# Fitting a minibinder to a nucleotidyltransferase domain

A tyrosine stands on a target helix, among small alanines and positively charged lysines and arginines. The target is a polymerase beta nucleotidyltransferase domain-containing protein from the Bacteroidota/Chlorobiota group, possibly just one domain of it. A 79-residue minibinder meets this surface mainly through its first and third helices.

Target sequence: MTKRKSEILSAITERLVKQFSPSKIYLFGSYAWGIPTKESDIDILILLSESIEPKARRAATAYKALRDFTDFPIDILVRTSEEFVPYSKVAATLHYKIANQGIVLYEE

Starting binder: MFYRYYRPYLDSKTSSSYLKFVKAFFRYQKRNKRKLKKAKKNGESPEVIKYYEDEIKDSLEEFEELEKVVEEEIKKKKQ

Predicted structure:
Amino acid sequence: MTKRKSEILSAITERLVKQFSPSKIYLFGSYAWGIPTKESDIDILILLSESIEPKARRAATAYKALRDFTDFPIDILVRTSEEFVPYSKVAATLHYKIANQGIVLYEE
Amino acid sequence: MFYRYYRPYLDSKTSSSYLKFVKAFFRYQKRNKRKLKKAKKNGESPEVIKYYEDEIKDSLEEFEELEKVVEEEIKKKKQ
Repeated sequence: MTKRKSEILSAITERLVKQFSPSKIYLFGSYAWGIPTKESDIDILILLSESIEPKARRAATAYKALRDFTDFPIDILVRTSEEFVPYSKVAATLHYKIANQGIVLYEE
Repeated sequence: MFYRYYRPYLDSKTSSSYLKFVKAFFRYQKRNKRKLKKAKKNGESPEVIKYYEDEIKDSLEEFEELEKVVEEEIKKKKQ
């Protein structure tokens, strides 16, 4: 992770914290457990305690909040604890990998 | 994880970006349907089977809702 990418990631994190007041934000994918290239997404999971919105609308809101961050492709998932925690215990799932190998960018 | 190509579609709203988003969705659905079939054949746990069932159902709902967001923005822009 370059110094510039780390600064951009911190700015993205601050923006998402203001938007969602999340319980946690994870970095996942190649930046967390792989070898990223210049074309690699920044993969982020935003964990909320609860939400009345559908998953898709939360994700769209996140993408709109980050429209001015154009330097990198960004992949965003926004999940509640009820949606995330049960599957984070099932080894076959991405959720399990995020919980066990993801990097915590923010925790309340 | 078919969301990867959504941002280009949301931002540009072009036919080419839409097609990439649609292809990503269909690949994700096909993958999950294949994994569900294999999980049932292999007698995997109810939790694994439910995971793939939920992903197939939820991703369709998410895809449709993500399309609506872009369609709404296109209509607002046309005023």

Every statement about binding rests on a predicted interface, so structures and outcomes alike are computed, not measured. Each round edits the parent sequence, meaning the best binder so far.

## Round 1: p.Tyr6Trp/p.Tyr52Phe

Problem: What follows from enlarging a ring in helix 1 and removing a hydroxyl in helix 3?

Solution: Predicted binding is stronger, and both edits enter the parent sequence. Binder Trp6 lies against target Ala60 and Tyr63, as the tyrosine did, while position 52 still only grazes target Ala92. The broader ring may cover its patch better, but binder Tyr51 also gains contacts with target Leu94 and His95, so the credit is uncertain.

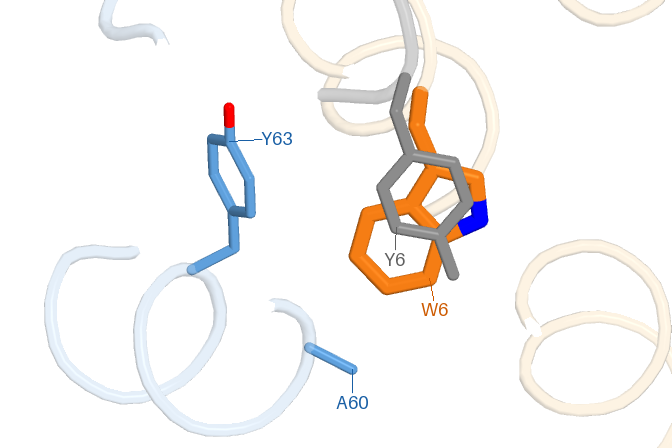
The p.Tyr6Trp edit beside target Ala60 and Tyr63, with the old side chain gray, the new one orange and target residues blue. Only one of the repeated predictions is pictured each time, with dashes for its possible hydrogen bonds; the text follows the consensus of the predictions, so the two can differ.

## Round 2: p.Glu62Asp/p.Glu65Ser

Problem: How does helix 3 fare with two glutamates shortened?

Solution: Predicted affinity is much lower, and the edits are dropped. Binder Asp62 keeps target Ala56 but loses Lys55 and the salt bridge to Arg79. Binder Ser65 gives up the salt bridge to target Arg57 and most of its packing. Lost reach is a plausible cause, though either edit could dominate.

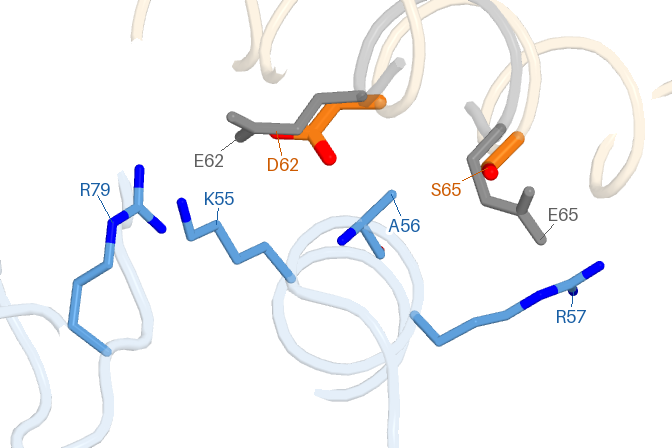
The p.Glu62Asp/p.Glu65Ser edits with target Lys55, Ala56, Arg57 and Arg79.

## Round 3: p.Tyr3Ser/p.Leu66Ile

Problem: What happens with a small polar residue in helix 1 and a differently branched one in helix 3?

Solution: The design ranks below the parent sequence. Binder Ser3 forms hydrogen bonds with target Tyr63, Asp75 and the Ile76 backbone, but loses the tyrosine's packing on Ala59. Binder Ile66 meets target Ala56 as leucine did. The new bonds may not repay the missing ring, and binder Arg7 also loses bonds to the target backbone.

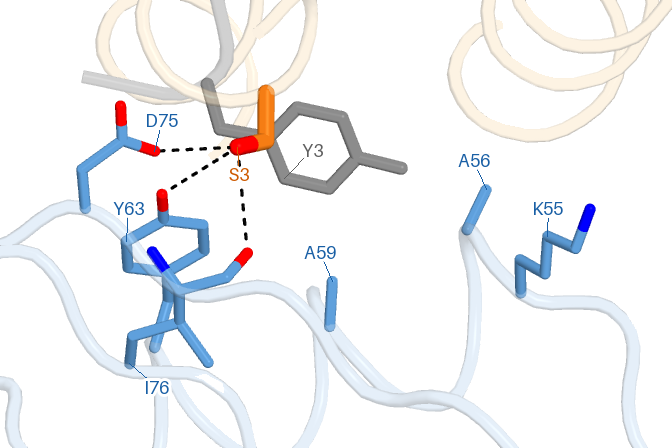
The p.Tyr3Ser edit near target Ala59, Tyr63, Asp75 and Ile76.

## Round 4: p.Arg4Lys/p.Glu65Ala

Problem: What comes of swapping one base for another in helix 1 while removing an acid from helix 3?

Solution: Predicted binding is far weaker, so the parent sequence stays. Binder Lys4 preserves the salt bridge to target Asp41 but leaves Pro73. Binder Ala65 cannot pair with target Arg57, and nearby binder Val69 loses its packing too. Suspicion falls on Glu65, which is also replaced in round 2.

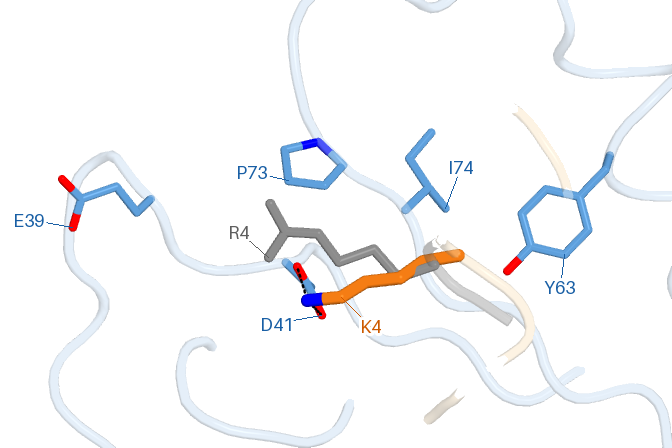
The p.Arg4Lys edit near target Glu39, Asp41 and Pro73.

## Round 5: p.Glu55Ile/p.Lys68Tyr

Problem: How do two less polar side chains in helix 3 affect the design?

Solution: It ranks far lower and is set aside. Before and after, binder positions 55 and 68 merely brush target His95 and Arg57, respectively. Elsewhere, binder Glu72 loses its salt bridge to target Arg57, and binder Val48 leaves target Ala92. These indirect changes do not clearly explain so large a fall.

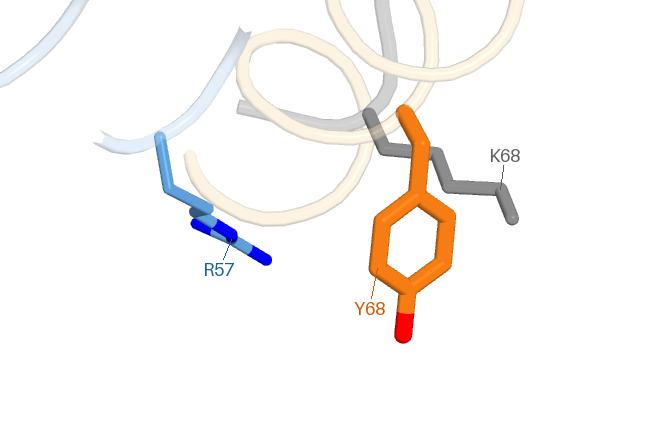
The p.Lys68Tyr edit beside target Arg57.

## Round 6: p.Tyr3Asp/p.Glu73Lys

Problem: What is the effect of adding an acid to helix 1 and reversing a charge in helix 3?

Solution: Predicted affinity is far lower, and neither edit is kept. Binder Asp3 hydrogen-bonds to target Tyr63 but sits near the like-charged Asp75. Binder Glu73 pairs with target Lys64 and Arg67, whereas lysine finds no stable partner. Both new charges appear mismatched to their surroundings.

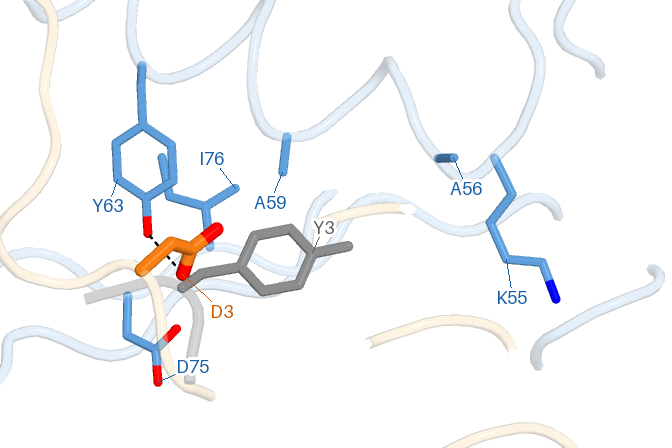
The p.Tyr3Asp edit near target Ala59, Tyr63 and Asp75.

## Round 7: p.Met1Arg/p.Asp11Glu

Problem: How do an N-terminal arginine and a longer acid in helix 1 compare with the parent sequence?

Solution: The ranking is about the same, and the parent sequence remains. Binder Arg1 loses methionine's packing on target Phe28 and Leu94 and approaches the positive Arg79. Binder Glu11 keeps the salt bridge to target Arg67 and adds packing there. The effects may be small, or may cancel.

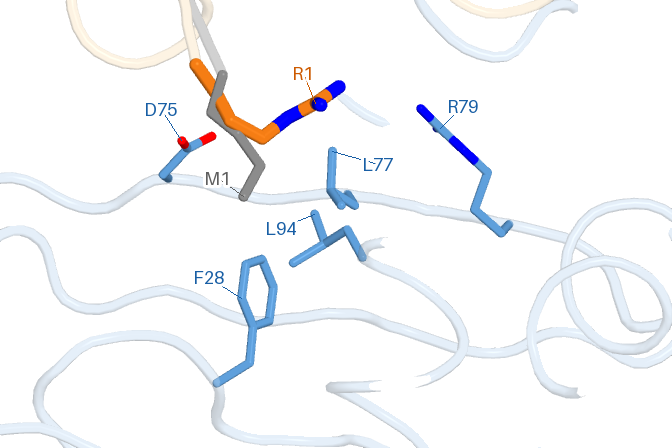
The p.Met1Arg edit among target Phe28, Asp75, Leu77, Arg79 and Leu94.

## Round 8: p.Lys50Arg/p.Asp58Leu

Problem: What does helix 3 make of a different base and a leucine in place of an acid?

Solution: Predicted binding is weaker, so both edits are discarded. Binder position 50 hardly reaches target Tyr87 either way. Binder Leu58 forfeits the salt bridge to target Lys55 and gains no lasting contact, while binder Glu65 loses target Arg57. The missing charge pairs probably contribute.

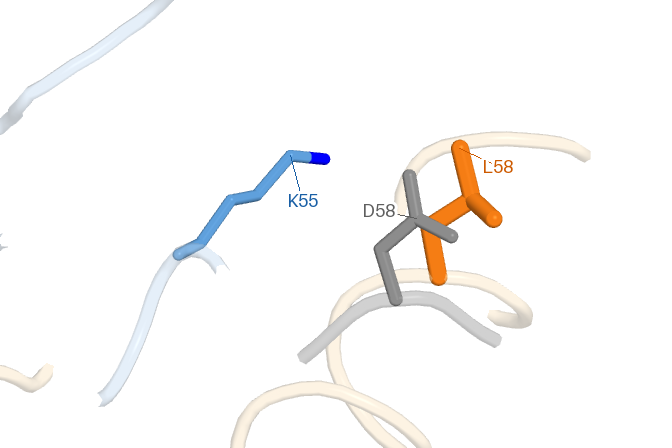
The p.Asp58Leu edit beside target Lys55.

## Round 9: p.Met1Ile/p.Arg4His

Problem: What happens when the first residue becomes branched and a helix 1 arginine becomes histidine?

Solution: This variant ranks lower and is not kept. Binder Ile1 retains most of methionine's contacts but loses target Leu77. Binder His4 leaves target Asp41 and Pro73 for Tyr63. The binder also shifts on the target, pulling its Tyr3 off target Ala59 and Tyr63, so the cost may reflect the wider rearrangement.

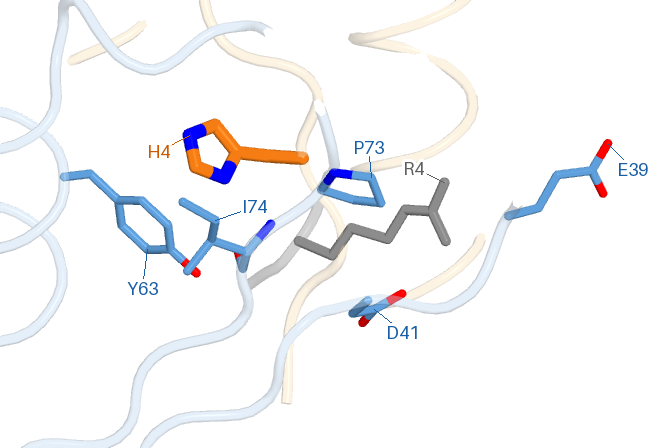
The p.Arg4His edit near target Asp41, Tyr63 and Pro73.

## Round 10: p.Asp58Asn/p.Val69Phe

Problem: How does helix 3 respond to a neutralized acid and an added ring?

Solution: Predicted affinity is lower, leaving the parent sequence in place. Binder Asn58 loses the salt bridge to target Lys55. Binder Phe69 adds target Ala56 to the valine's contacts with Arg57 and Ala60, but other packing disappears. As in round 8, removing the charge at 58 may be costly.

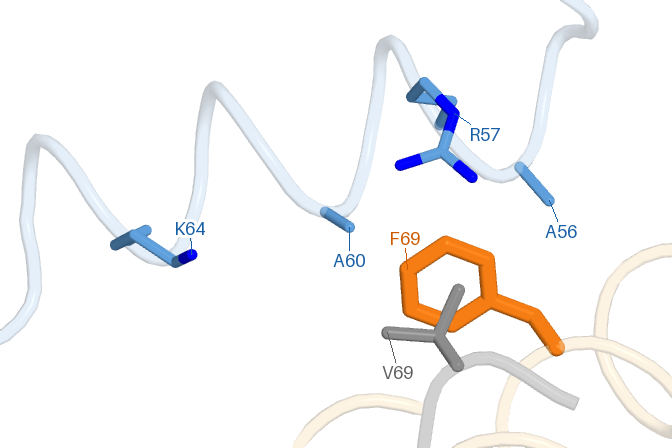
The p.Val69Phe edit near target Ala56, Arg57 and Ala60.

## Round 11: p.Tyr51Phe/p.Glu62Leu

Problem: What follows when helix 3 sheds a hydroxyl and trades an acid for leucine?

Solution: Predicted binding is stronger, and this becomes the parent sequence. Binder Phe51 replaces a hydrogen bond to the target Leu94 backbone with packing on that residue, while keeping Tyr87, Thr93 and His95. Binder Leu62 sits lightly over target Ala56, Ala59 and Ala60, a nonpolar patch that may suit it. Its salt bridge to target Arg79 is gone, but binder Asp58 takes over that pairing, so an acid at 62 appears dispensable.

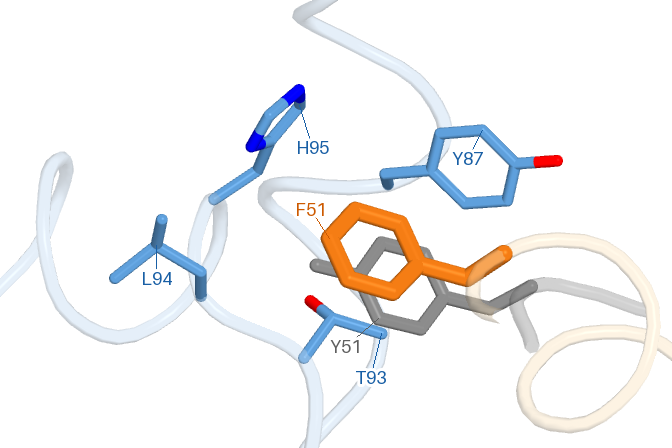
The p.Tyr51Phe edit among target Tyr87, Thr93, Leu94 and His95.

## Round 12: p.Arg4Ser/p.Asp58Glu

Problem: What results from shortening a helix 1 base and lengthening a helix 3 acid?

Solution: The design ranks much lower, and the edits are dropped. Binder Ser4 loses the salt bridge to target Asp41 and the hydrogen bond to the Glu39 backbone, and scarcely reaches Pro73. Binder Glu58 keeps the salt bridges to target Lys55 and Arg79. The visible losses lie at position 4, though the longer acid may carry a cost that contacts do not reveal.

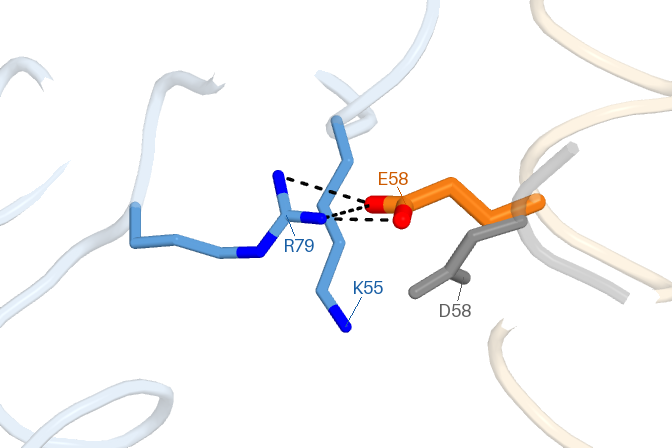
The p.Asp58Glu edit with target Lys55 and Arg79.

## Round 13: p.Glu47Lys/p.Glu65Gln

Problem: How does the binder fare with one helix 3 glutamate made positive and another neutral?

Solution: Predicted affinity is much lower, so the parent sequence stands. Binder Lys47 keeps target Val90 and adds Tyr87, while binder Asp54 loses its hydrogen bond to that tyrosine. Binder Gln65 keeps target Ala56 but leaves Arg57. Glutamine is about as long as glutamate, which suggests that charge matters at 65, though the edit at 47 confounds the comparison.

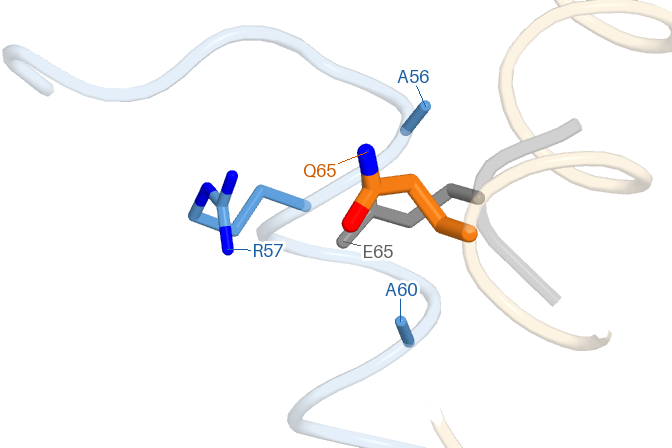
The p.Glu65Gln edit near target Ala56, Arg57 and Ala60.

## Round 14: p.Val48Ala/p.Asp54Glu

Problem: What comes of trimming a valine and extending an acid in helix 3?

Solution: Predicted affinity is higher, and both edits join the parent sequence. Binder Ala48 exchanges packing on target Ala92 for glancing contacts. Binder Glu54 keeps the hydrogen bond to target Tyr87, packs against its ring and reaches Lys55 for a salt bridge. The added reach may help, although the two edits are not tested apart.

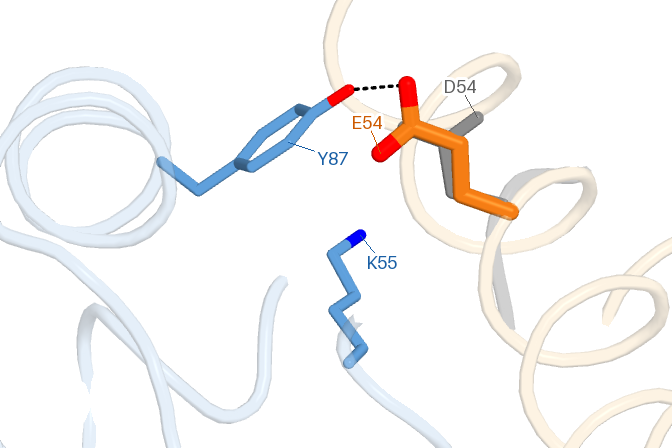
The p.Asp54Glu edit with target Lys55 and Tyr87.

## Round 15: p.Arg7Gln/p.Glu73Arg

Problem: What happens if helix 1 loses an arginine and helix 3 gains one?

Solution: Predicted binding is much weaker, and neither edit is carried forward. Binder Arg7 bonds to the target Arg67 backbone and packs on Arg67 and Thr70, whereas glutamine holds no steady contact. Binder Arg73 turns a salt bridge with target Arg67 into a meeting of like charges. Both changes plausibly loosen the hold on this loop.

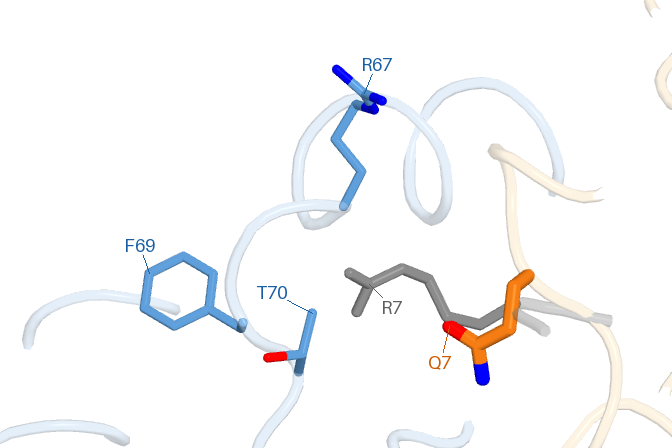
The p.Arg7Gln edit near target Arg67, Phe69 and Thr70.

## Round 16: p.Tyr3Trp/p.Glu61Asp

Problem: How do a larger ring in helix 1 and a shorter acid in helix 3 rank?

Solution: They rank about level with the parent sequence, which is retained. Binder Trp3 keeps target Tyr63, Pro73 and Ile74, adds packing on Leu66 and Arg67, and bonds to the backbone of Phe72 instead of Leu66. Binder position 61 stays marginal to target Ala56. Either ring seems to suffice.

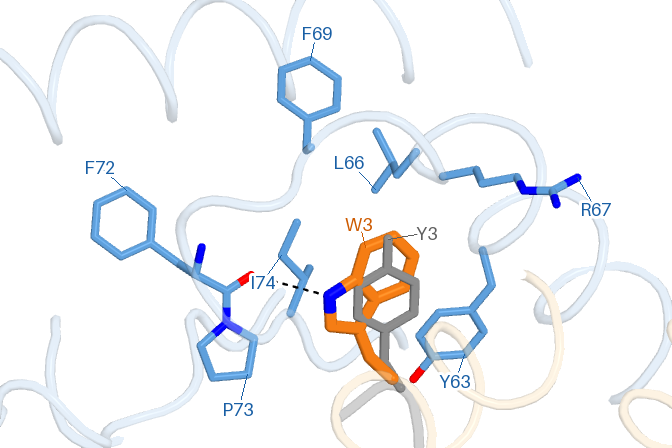
The p.Tyr3Trp edit among target Tyr63, Leu66, Arg67, Phe72, Pro73 and Ile74.

## Round 17: p.Phe51Leu/p.Val69Pro

Problem: What is the effect of placing leucine and proline in helix 3?

Solution: The ranking is far lower, and the edits are discarded. Binder Leu51 keeps target Tyr87 and Thr93 but misses Leu94 and His95. Binder Pro69 loses the valine's contact with target Lys64. Proline lacks the backbone NH that a helix uses, so distortion may explain why binder Glu73 also loses target Arg67.

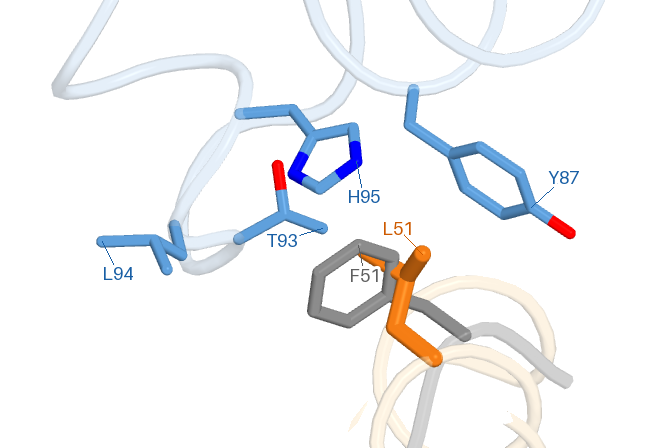
The p.Phe51Leu edit among target Tyr87, Thr93, Leu94 and His95.

## Round 18: p.Met1His/p.Glu54Met

Problem: What follows from a histidine at the N-terminus and a methionine in helix 3?

Solution: Predicted affinity is essentially unchanged, and the parent sequence stays. Binder His1 adds hydrogen bonds to target Asp41 and Asp75. Binder Met54 still packs on target Tyr87 but gives up the hydrogen bond and the Lys55 salt bridge. Either gains offset losses, or packing matters more than charge at 54.

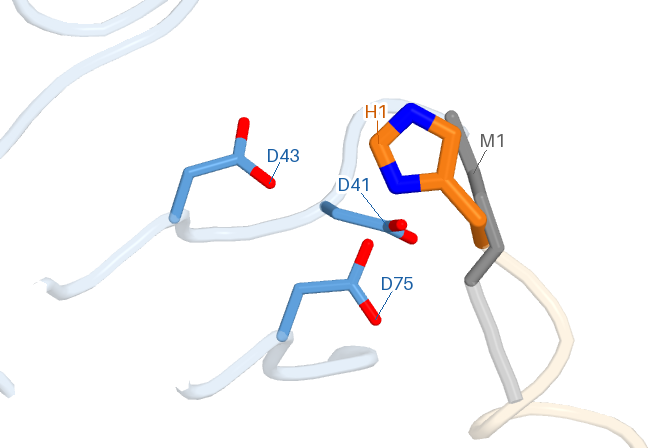
The p.Met1His edit near target Asp41, Asp43 and Asp75.

## Round 19: p.Arg4Gln/p.Phe51Tyr

Problem: How does the design fare with glutamine in helix 1 and a hydroxyl restored in helix 3?

Solution: Predicted binding is about the same, so the edits are not adopted. Binder Gln4 loses target Glu39 and Asp41 but still packs on Pro73. Binder Tyr51 trades packing on target Leu94 for a hydrogen bond to His95. The Arg4 salt bridge therefore looks replaceable, and is unlikely by itself to explain round 12.

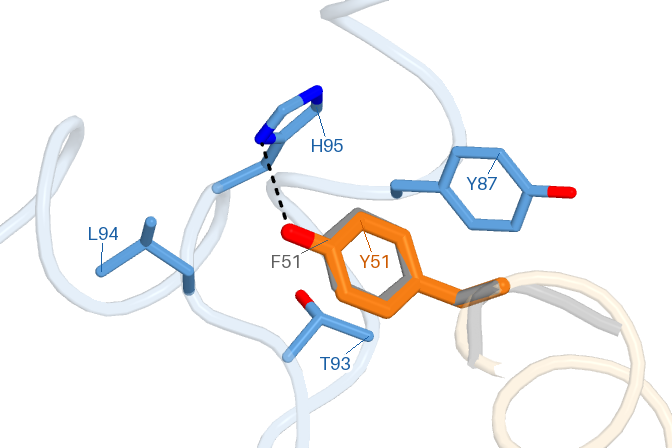
The p.Phe51Tyr edit among target Tyr87, Thr93, Leu94 and His95.

## The resulting binder

The best design is the parent sequence from round 14, carrying p.Tyr6Trp/p.Val48Ala/p.Tyr51Phe/p.Tyr52Phe/p.Asp54Glu/p.Glu62Leu. It ranks far above the start, and its interface is predicted with confidence.

Final binder: MFYRYWRPYLDSKTSSSYLKFVKAFFRYQKRNKRKLKKAKKNGESPEAIKFFEEEIKDSLELFEELEKVVEEEIKKKKQ

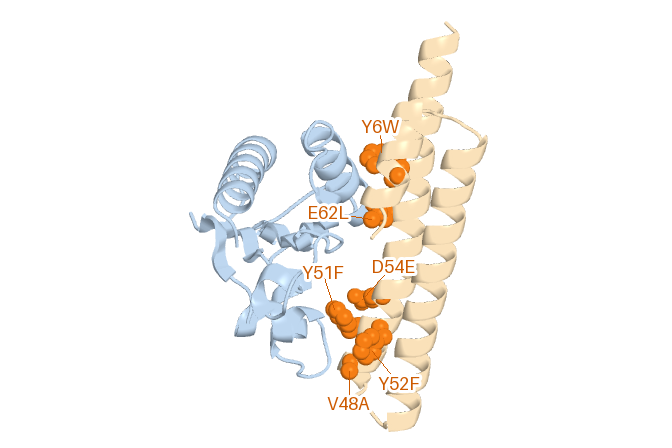
The whole final complex, with the target pale blue, the binder pale orange and side chains that differ from the start as orange spheres.

## What this target wants

Because the edits come in pairs, each preference is an inference. The predictions favor aromatic rings at binder positions 3 and 6 around target Tyr63, and at 51 against target Tyr87 and residues 93 to 95. Leucine suits binder position 62, over the target's alanines.

They also favor acids facing the target's positive charges: binder Asp58 for Lys55 and Arg79, Glu65 for Arg57, and Glu73 with an acid at 11 for Arg67. Binder Arg7 holds the target loop at Arg67 and Thr70. Long side chains suit binder position 54, against target Tyr87, and position 4, where arginine or glutamine reaches target Pro73.

The predictions disfavor a small residue at binder position 3, any tested replacement of Asp58 or Glu65, a positive charge at 73, and proline within helix 3.